The binder, a nanobody, covers a patch of loops and adjoining helices on a short-chain dehydrogenase from Actinomycetes. All the structures and binding outcomes here are computed, and none has been measured. Residues are numbered sequentially along each chain, not by an antibody scheme.

Target: MSRLEDTSDDDWNFQMNVNAFGVFACLRALIPRVRPGGAFVVVDSVGGLSGAPFLSAYCASKFAVTGLIESVTPELAQRGIRINAVCPMYVRTPMESRELEWEAALTGQSPEDVFAGYVRGTPLGRVAEPEEIAASVWHLLSDESRYTTGSMLVVSGGAHLGPAL

Starting nanobody: EVQLVESGGGLVQAGGSLRLSCAASGFTGPIYGETWYRQAPGKEREWVAAITRFGDLYYADSVKGRFTISRDNSKNTVYLQMNSLKPEDTAVYYCNVEERPNDIYSRDYWGQGTQVTVSS

Computed backbone of the complex, before any changes:
Amino acid sequence: MSRLEDTSDDDWNFQMNVNAFGVFACLRALIPRVRPGGAFVVVDSVGGLSGAPFLSAYCASKFAVTGLIESVTPELAQRGIRINAVCPMYVRTPMESRELEWEAALTGQSPEDVFAGYVRGTPLGRVAEPEEIAASVWHLLSDESRYTTGSMLVVSGGAHLGPAL
Amino acid sequence: EVQLVESGGGLVQAGGSLRLSCAASGFTGPIYGETWYRQAPGKEREWVAAITRFGDLYYADSVKGRFTISRDNSKNTVYLQMNSLKPEDTAVYYCNVEERPNDIYSRDYWGQGTQVTVSS
Repeated sequence: MSRLEDTSDDDWNFQMNVNAFGVFACLRALIPRVRPGGAFVVVDSVGGLSGAPFLSAYCASKFAVTGLIESVTPELAQRGIRINAVCPMYVRTPMESRELEWEAALTGQSPEDVFAGYVRGTPLGRVAEPEEIAASVWHLLSDESRYTTGSMLVVSGGAHLGPAL
Repeated sequence: EVQLVESGGGLVQAGGSLRLSCAASGFTGPIYGETWYRQAPGKEREWVAAITRFGDLYYADSVKGRFTISRDNSKNTVYLQMNSLKPEDTAVYYCNVEERPNDIYSRDYWGQGTQVTVSS
């Protein structure tokens, strides 16, 4: 998390390699092996659909993922293969807990105050549980979504559209 | 308890035809789809043709226009009609059935395979 002018080449390359190249390489390896009628779900981000301040390399890498999905969607459809993404925002994980502490230190806030800000920024009034993201992944893998392909499903509790009222 | 019985393989000259059958029994859950695979000596197993539970048909580029997959639900049998056969079609052909007892997991079942040999 830094201003653009303070983002090192190593930081840029790390985000692009892990997030963008990682997805590309997985798709390249798996697509020849997937049976017709199969489905992919990619874990993207709200940051792959709109930018956020101080996250330029991260958002660029996630926008690249969005671009990959949109590009391959028609190619995969020739074999009845669907590809979609889930785009979460705040999720209760060990990684998010660590990022909470780092943001608190950076902003001079307590971790509790930073977390309260996430809750206030979320119309559903809470941070998602990992199981709630997984449920959207399962839906996009299932026959219930058999007409859905090329979609970026935002699973944010509404946080991408504004604060709780 | 699940059984897949393939038949219809054999030796045929290039340009000829064969019809493979896969009779399925013993399934207790929903069947998601049936797929024919083939494996030539020294090569990885590859899919050839598929039919979904909803009747959608898919073909590998190498067989499109020459092979036709179909299903007879009354006999619980899937067919692969192979026309205009080429020496490159020589392989063991396997029937695969995907059973989905729930939306989370699937199980693949395989037949023993039937040899198709296309002489030049």

On the target, one loop carries Arg35, Pro36 and Gly37, with Arg79 and Gly80 nearby. Another carries Ser142, Asp143 and Arg146, following a helix that presents Trp138 and Leu141. Every substitution below is in the binder.

## Mutant 1: positions 54, 98 and 104

Phe54Trp, Glu98Asp and Ile104Val against the starting design: the predicted advantage goes to the mutant. In CDR2, Trp54 lies against the target's Arg146, as phenylalanine did. In CDR3, the shorter Asp98 keeps the salt bridge to the target's Arg35 and also nestles against it. Val104 extends its contact from the target's Trp138 to Leu141 and Ser142, perhaps because a smaller side chain sits deeper. No substitution can be credited individually, and all three carry forward.

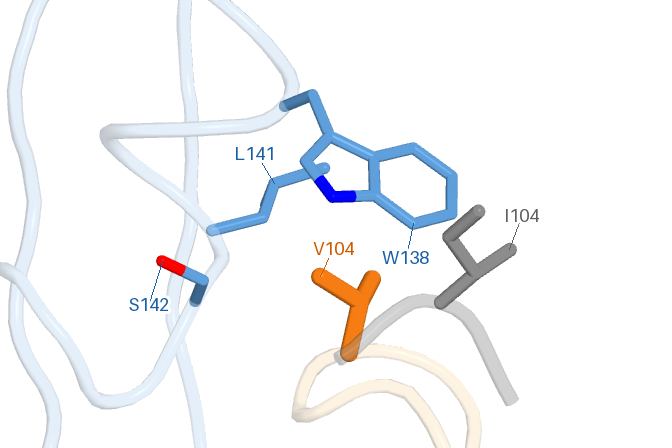
Ile104Val beside the target's Trp138, Leu141 and Ser142, with the old side chain gray, the new one orange and target residues blue. These views use one predicted model apiece and draw its polar contacts as dashes; the text goes by what most predictions agree on, which may be fewer bonds.

## Mutant 2: positions 54, 102 and 104

With Trp54Phe, Asn102Ser and Val104Ile, the binder is predicted to grip worse than the best design so far. Two of these are reversions, and the third shortens a CDR3 residue that touched the target's Trp138. The mutant cannot be placed reliably, so poorer packing around Trp138 and Arg146 is only an inference. None is kept.

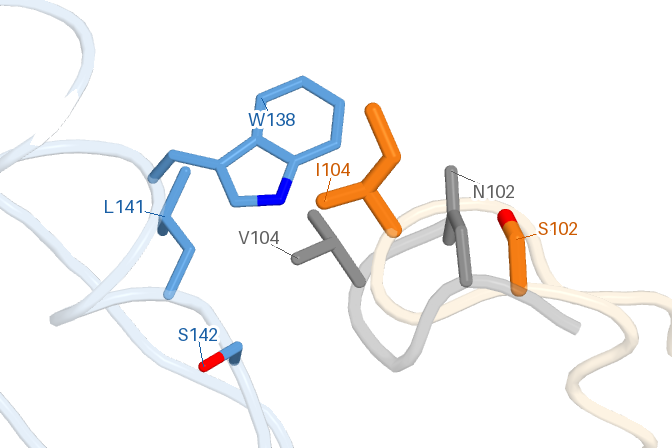
Val104Ile and Asn102Ser with the target's Trp138, Leu141 and Ser142.

## Mutant 3: positions 32, 53 and 58

Predicted affinity for the Tyr32Asn, Arg53Leu and Tyr58Thr mutant drops sharply. In the best design so far, Tyr32 of CDR1 rests against the target's Asp143, and Arg53 of CDR2 forms a salt bridge to it. Tyr58 covers the target's Pro36, Arg79 and Gly80. Losing two rings and a charge together may well explain the result, but no dependable pose emerges to check against. The set is dropped.

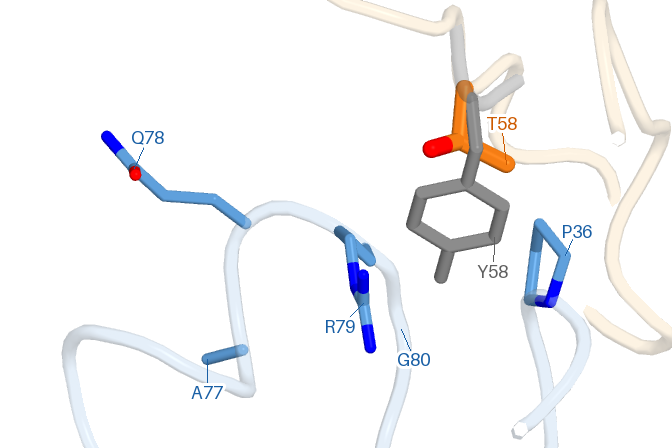
Tyr58Thr overlaid on the earlier pose, near the target's Pro36, Arg79 and Gly80.

## Mutant 4: positions 32, 105 and 108

Tyr32Phe, Tyr105Arg and Asp108Gln against the best design so far: a large predicted advantage to the existing design. Position 32 loses its hydroxyl, and position 105 loses a ring that lay against the target's Trp138. Neutral glutamine cannot reproduce the salt bridge from Asp108 to the target's Arg35. The pose is uncertain and the losses cannot be separated, and all three substitutions are discarded.

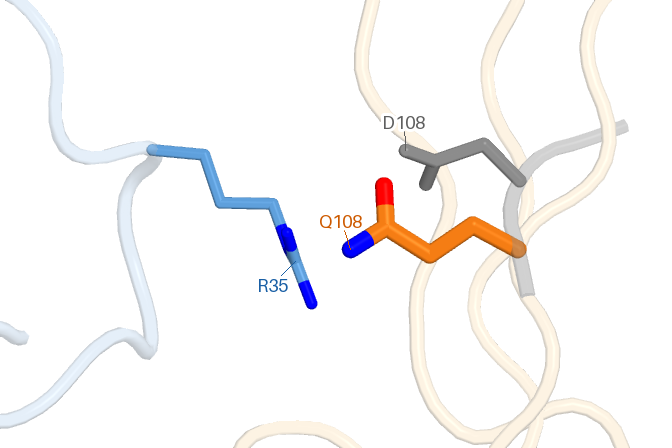
Asp108Gln and the target's Arg35.

## Mutant 5: positions 32, 53 and 58

With Tyr32Phe, Arg53Ile and Tyr58Ala, the modelled grip is far worse, and the mutant is set aside. Again there is no trustworthy pose. Keeping a ring at 32 is evidently not enough when position 53 loses its charge beside the target's Asp143 and position 58 loses its cover over Pro36, Arg79 and Gly80.

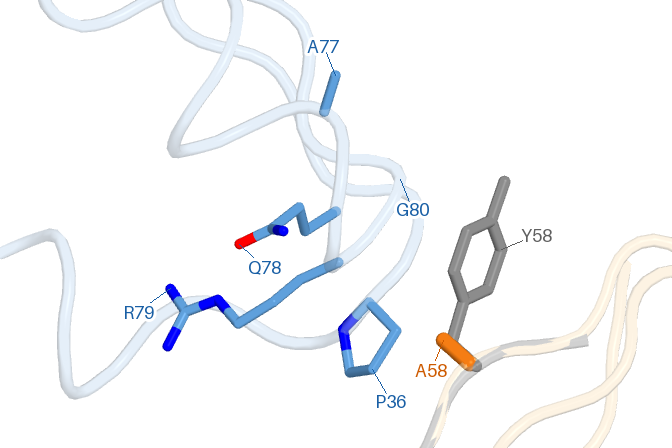
Tyr58Ala overlaid on the earlier pose, near the target's Pro36, Arg79 and Gly80.

## Mutant 6: position 32

Predicted affinity for Tyr32Thr goes down, so tyrosine stays. Here the effect belongs to a single position. Threonine is probably too short to reach the target's Asp143 as tyrosine does, although the complex is too poorly defined to show this.

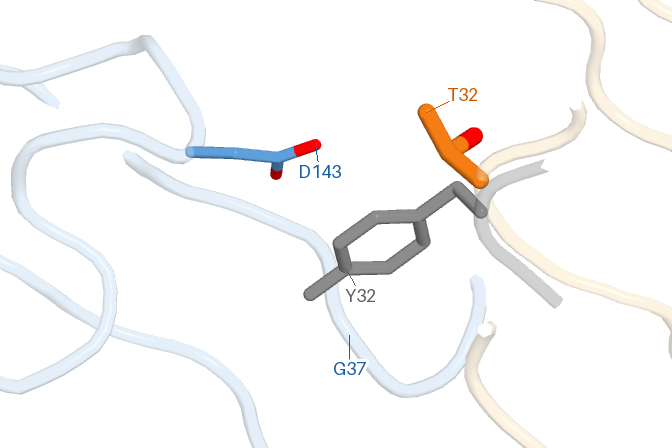
Tyr32Thr with the target's Gly37 and Asp143.

## Mutant 7: position 54

Trp54Asp against the best design so far: the computed advantage lies heavily with tryptophan, which is retained. One might expect aspartate to pair with the target's Arg146, but no convincing pose forms. I infer that this arginine is better met by a broad aromatic face. The nearby Asp143 of the target may also repel an acid.

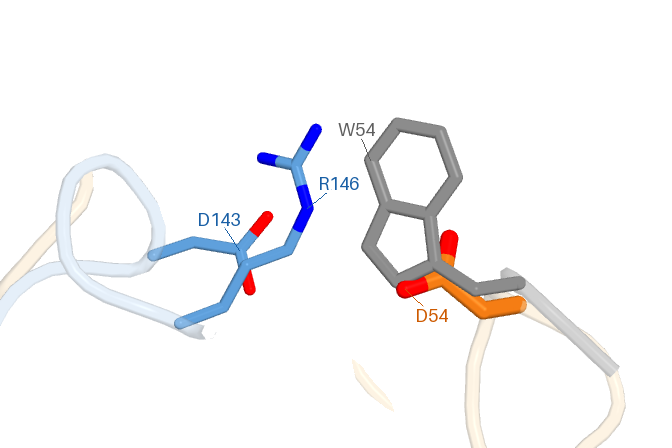
Trp54Asp with the target's Asp143 and Arg146.

## Mutant 8: positions 32, 101 and 108

With Tyr32Arg, Pro101Glu and Asp108Glu, the binder is predicted to grip far better. Arg32 keeps tyrosine's contact with the target's Asp143, adds a salt bridge to it, and hydrogen bonds to the backbone of the target's Gly37. Glu108 preserves the bridge to Arg35, while position 101 has no lasting contact before or after.

Elsewhere in CDR3, Arg100 now pairs with the target's Asp143 and Asp103 settles against Trp138. A long, positive side chain at 32 is an appealing explanation, but the loop's own substitutions may contribute. All three carry forward.

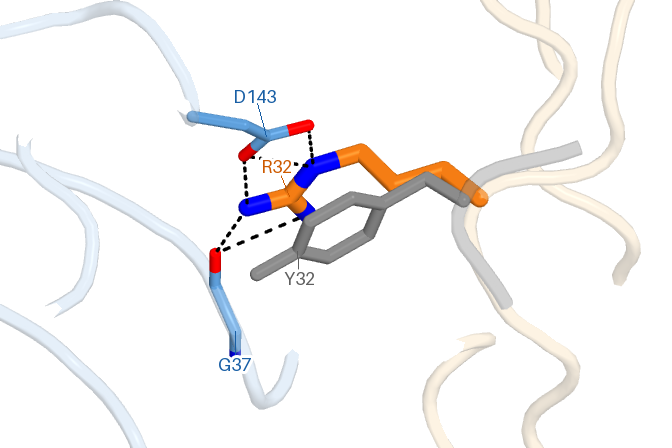
Tyr32Arg with the target's Gly37 and Asp143.

## Mutant 9: positions 50, 103 and 104

Predicted affinity for the Ala50Val, Asp103Gly and Val104Thr mutant falls steeply. Ala50 in CDR2 sits against the target's Pro36, where valine may be too bulky. Glycine removes a side chain that touched the target's Trp138, and threonine brings a hydroxyl to the largely nonpolar surface of Trp138 and Leu141. Without a reliable pose these remain possibilities, and nothing is kept.

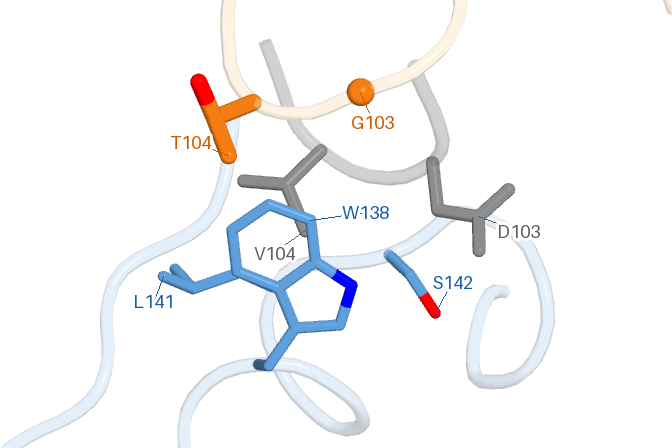
Val104Thr and Asp103Gly overlaid on the earlier pose, with the target's Trp138, Leu141 and Ser142.

## Mutant 10: position 33

Gly33Val against the best design so far: the predicted advantage goes to the mutant, which carries forward. Glycine at this CDR1 position made no persistent contact, whereas valine grazes the target's Pro36 and Gly37. The binder's Asp98 meanwhile loses its close packing with Arg35. Such small changes hardly explain the gain, though valine may fill a gap or stiffen the loop beside Arg32.

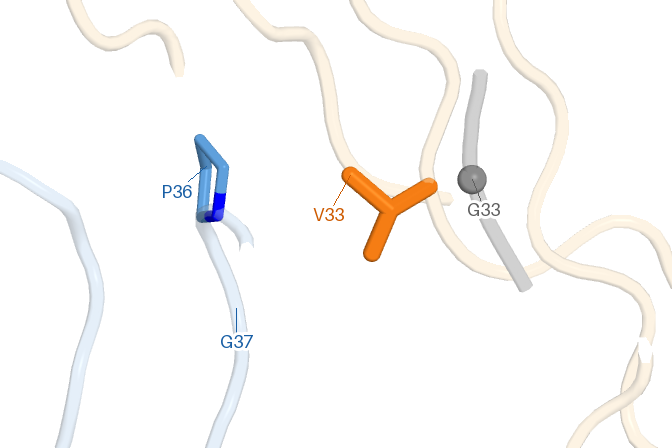
Gly33Val with the target's Pro36 and Gly37.

## Mutant 11: positions 35, 100 and 103

With Thr35Asp, Arg100Tyr and Asp103Gly, the expected grip is much worse. The binder's Thr35 touched the target's Pro36, an unpromising partner for a charge. Tyrosine cannot replace Arg100's salt bridge to Asp143, and glycine again removes a side chain from Trp138. Any of these could be responsible, as the pose is unresolved. The set is dropped.

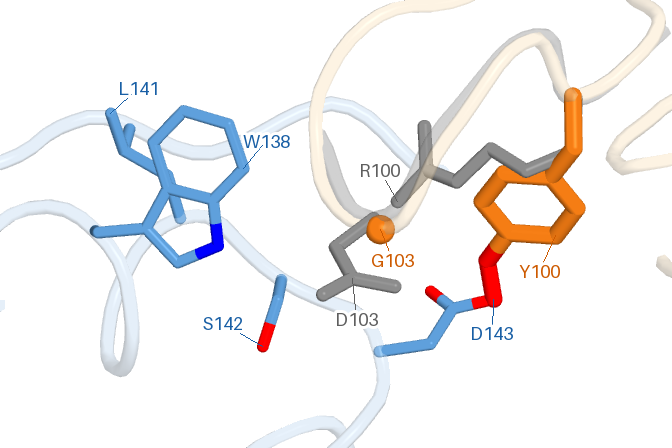
Arg100Tyr and Asp103Gly with the target's Trp138, Leu141, Ser142 and Asp143.

## Mutant 12: position 57

Predicted affinity for Leu57Ile stays about the same. Neither side chain at this CDR2 position makes sustained contact with the target, so exchanging similar hydrophobic residues plausibly matters little. Leucine stays.

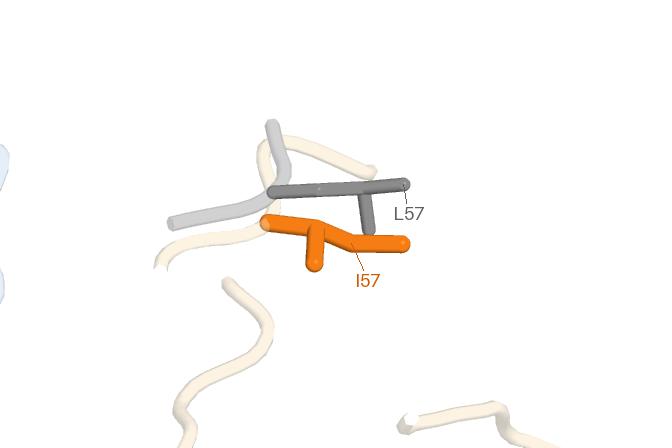
Leu57Ile, with no target residue close enough to draw.

## Mutant 13: position 96

Asn96Leu against the best design so far: essentially a predicted tie. Asparagine at the base of CDR3 only brushed the target's Arg35. Leucine rests against it, and the binder's framework Tyr37 joins in. Arginine's long stem can accept nonpolar neighbours, but the added contact brings no clear benefit, and the substitution is not adopted here.

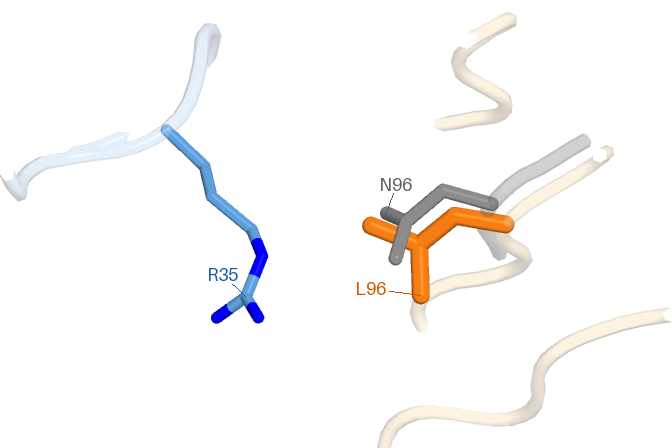
Asn96Leu and the target's Arg35.

## Mutant 14: position 53

With Arg53Lys, the modelled grip is about the same, and arginine stays. Arg53 once paired with the target's Asp143, but in the best design so far it has no regular contact, and lysine has none either. With the binder's Arg32 and Arg100 now serving that aspartate, position 53 may matter less than it did.

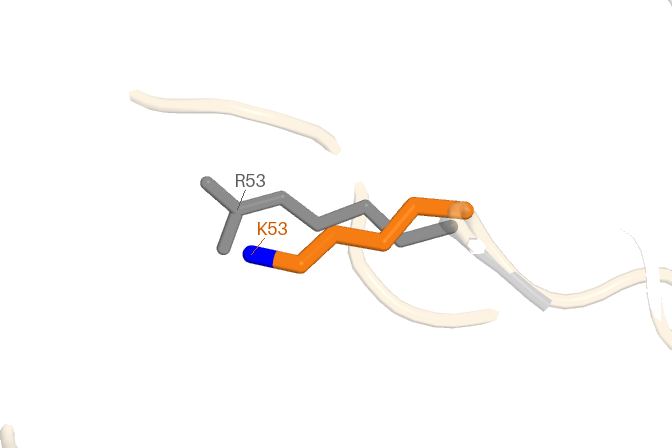
Arg53Lys, with no target residue close enough to draw.

## Mutant 15: positions 57, 96 and 97

Predicted affinity for the Leu57Ile, Asn96Leu and Val97Gln mutant goes up, and all three carry forward. The binder's Leu96 and Tyr37 again lie against the target's Arg35, and Tyr58 takes up contact with Pro36 as Thr35 loses it. The binder's Arg32 also comes close to the like charge of Arg35.

The first two substitutions each tied alone, which points to Val97Gln or to the combination. Neither position 57 nor 97 engages the target steadily, so any effect from them is presumably indirect.

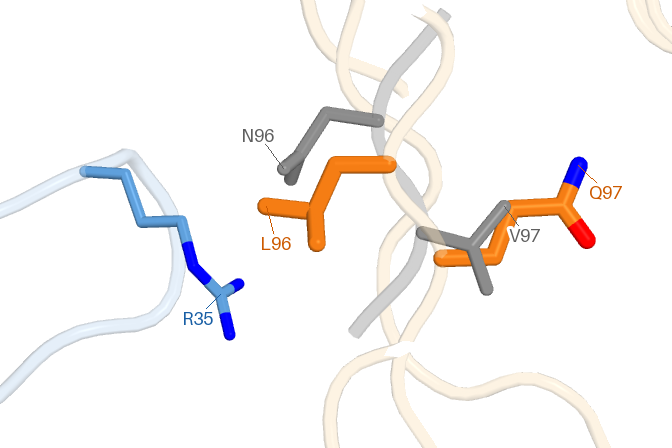
Asn96Leu and Val97Gln with the target's Arg35.

## Mutant 16: positions 50, 96 and 98

Ala50Phe, Leu96Glu and Asp98Tyr against the best design so far: a large predicted advantage to the existing design, which stands. Locally the changes look reasonable. Phe50 reaches beyond the target's Pro36 to Gly37 and Arg79, and Glu96 forms a salt bridge to Arg35, while Tyr98 touches Arg35 but gives up aspartate's bridge.

Around them, however, the binder's Tyr37 shifts from Arg35 to Pro36, Tyr58 leaves Pro36, and Arg100 loses Asp143. The bulky rings may be wedging the interface out of register.

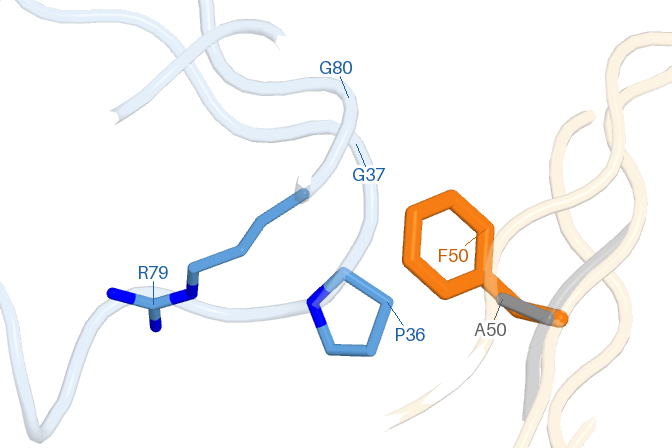
Ala50Phe with the target's Pro36, Gly37, Arg79 and Gly80.

## Mutant 17: positions 100, 103 and 104

With Arg100Pro, Asp103Gln and Val104Asp, the binder is predicted to grip worse. Proline forfeits the salt bridge to the target's Asp143, and Gln103 no longer holds against Trp138. Asp104 only skims Trp138, losing Leu141 and Ser142, and the binder's Asn102 leaves Trp138 too. Relief of the like-charge approach between Arg32 and the target's Arg35 does not compensate. CDR3 seems to peel away from the helix, and the mutant is discarded.

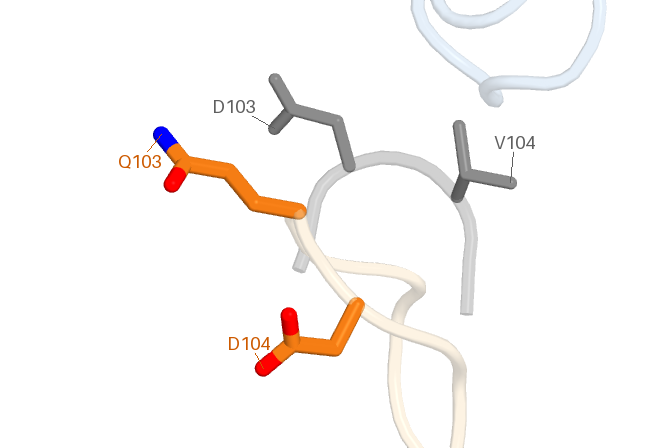
Val104Asp and Asp103Gln, with the old binder overlaid on the new pose and no target residue close enough to draw.

## What this target wants

The best design overall is mutant 15, predicted to bind far better than the start, with a confidently modelled interface. It carries Tyr32Arg, Gly33Val, Phe54Trp, Leu57Ile, Asn96Leu, Val97Gln, Glu98Asp, Pro101Glu, Ile104Val and Asp108Glu.

Final nanobody: EVQLVESGGGLVQAGGSLRLSCAASGFTGPIRVETWYRQAPGKEREWVAAITRWGDIYYADSVKGRFTISRDNSKNTVYLQMNSLKPEDTAVYYCLQDERENDVYSREYWGQGTQVTVSS

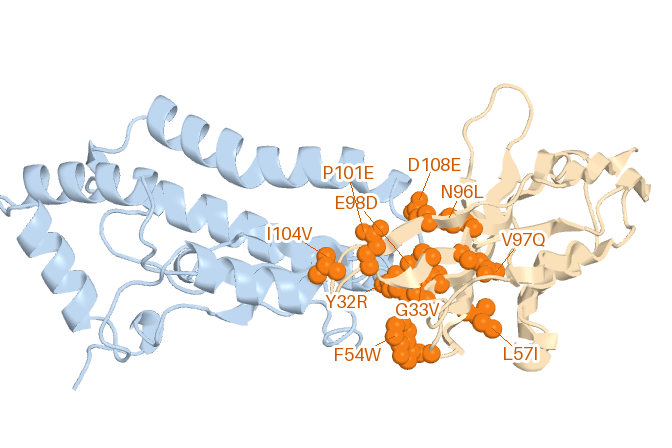
The whole final complex, with the target pale blue, the binder pale orange and side chains that differ from the start as orange spheres.

The predictions favor matching two charges on the target. Its Asp143 is met by arginines at binder positions 32 and 100, with Arg32 also reaching the Gly37 backbone. Its Arg35 is met by acids at 98 and 108, with Leu96 and Tyr37 alongside. The target's Arg146, in contrast, appears to prefer an aromatic face at binder position 54.

They also favor close packing. The binder's Trp47, a small Ala50 and Tyr58 cover the target's Pro36, with the two rings extending to Arg79, and valine does better than glycine at 33. Binder residues 102 to 105 lie against the target's Trp138, with the compact, nonpolar Val104 reaching Leu141 and Ser142.

The clearest things to avoid, each tested alone, are aspartate at 54 and threonine at 32. Less certainly, since they came in groups, the predictions disfavor enlarging 50, shrinking 58, putting glycine at 103 or a polar residue at 104, and removing the charges at 98, 100 or 108.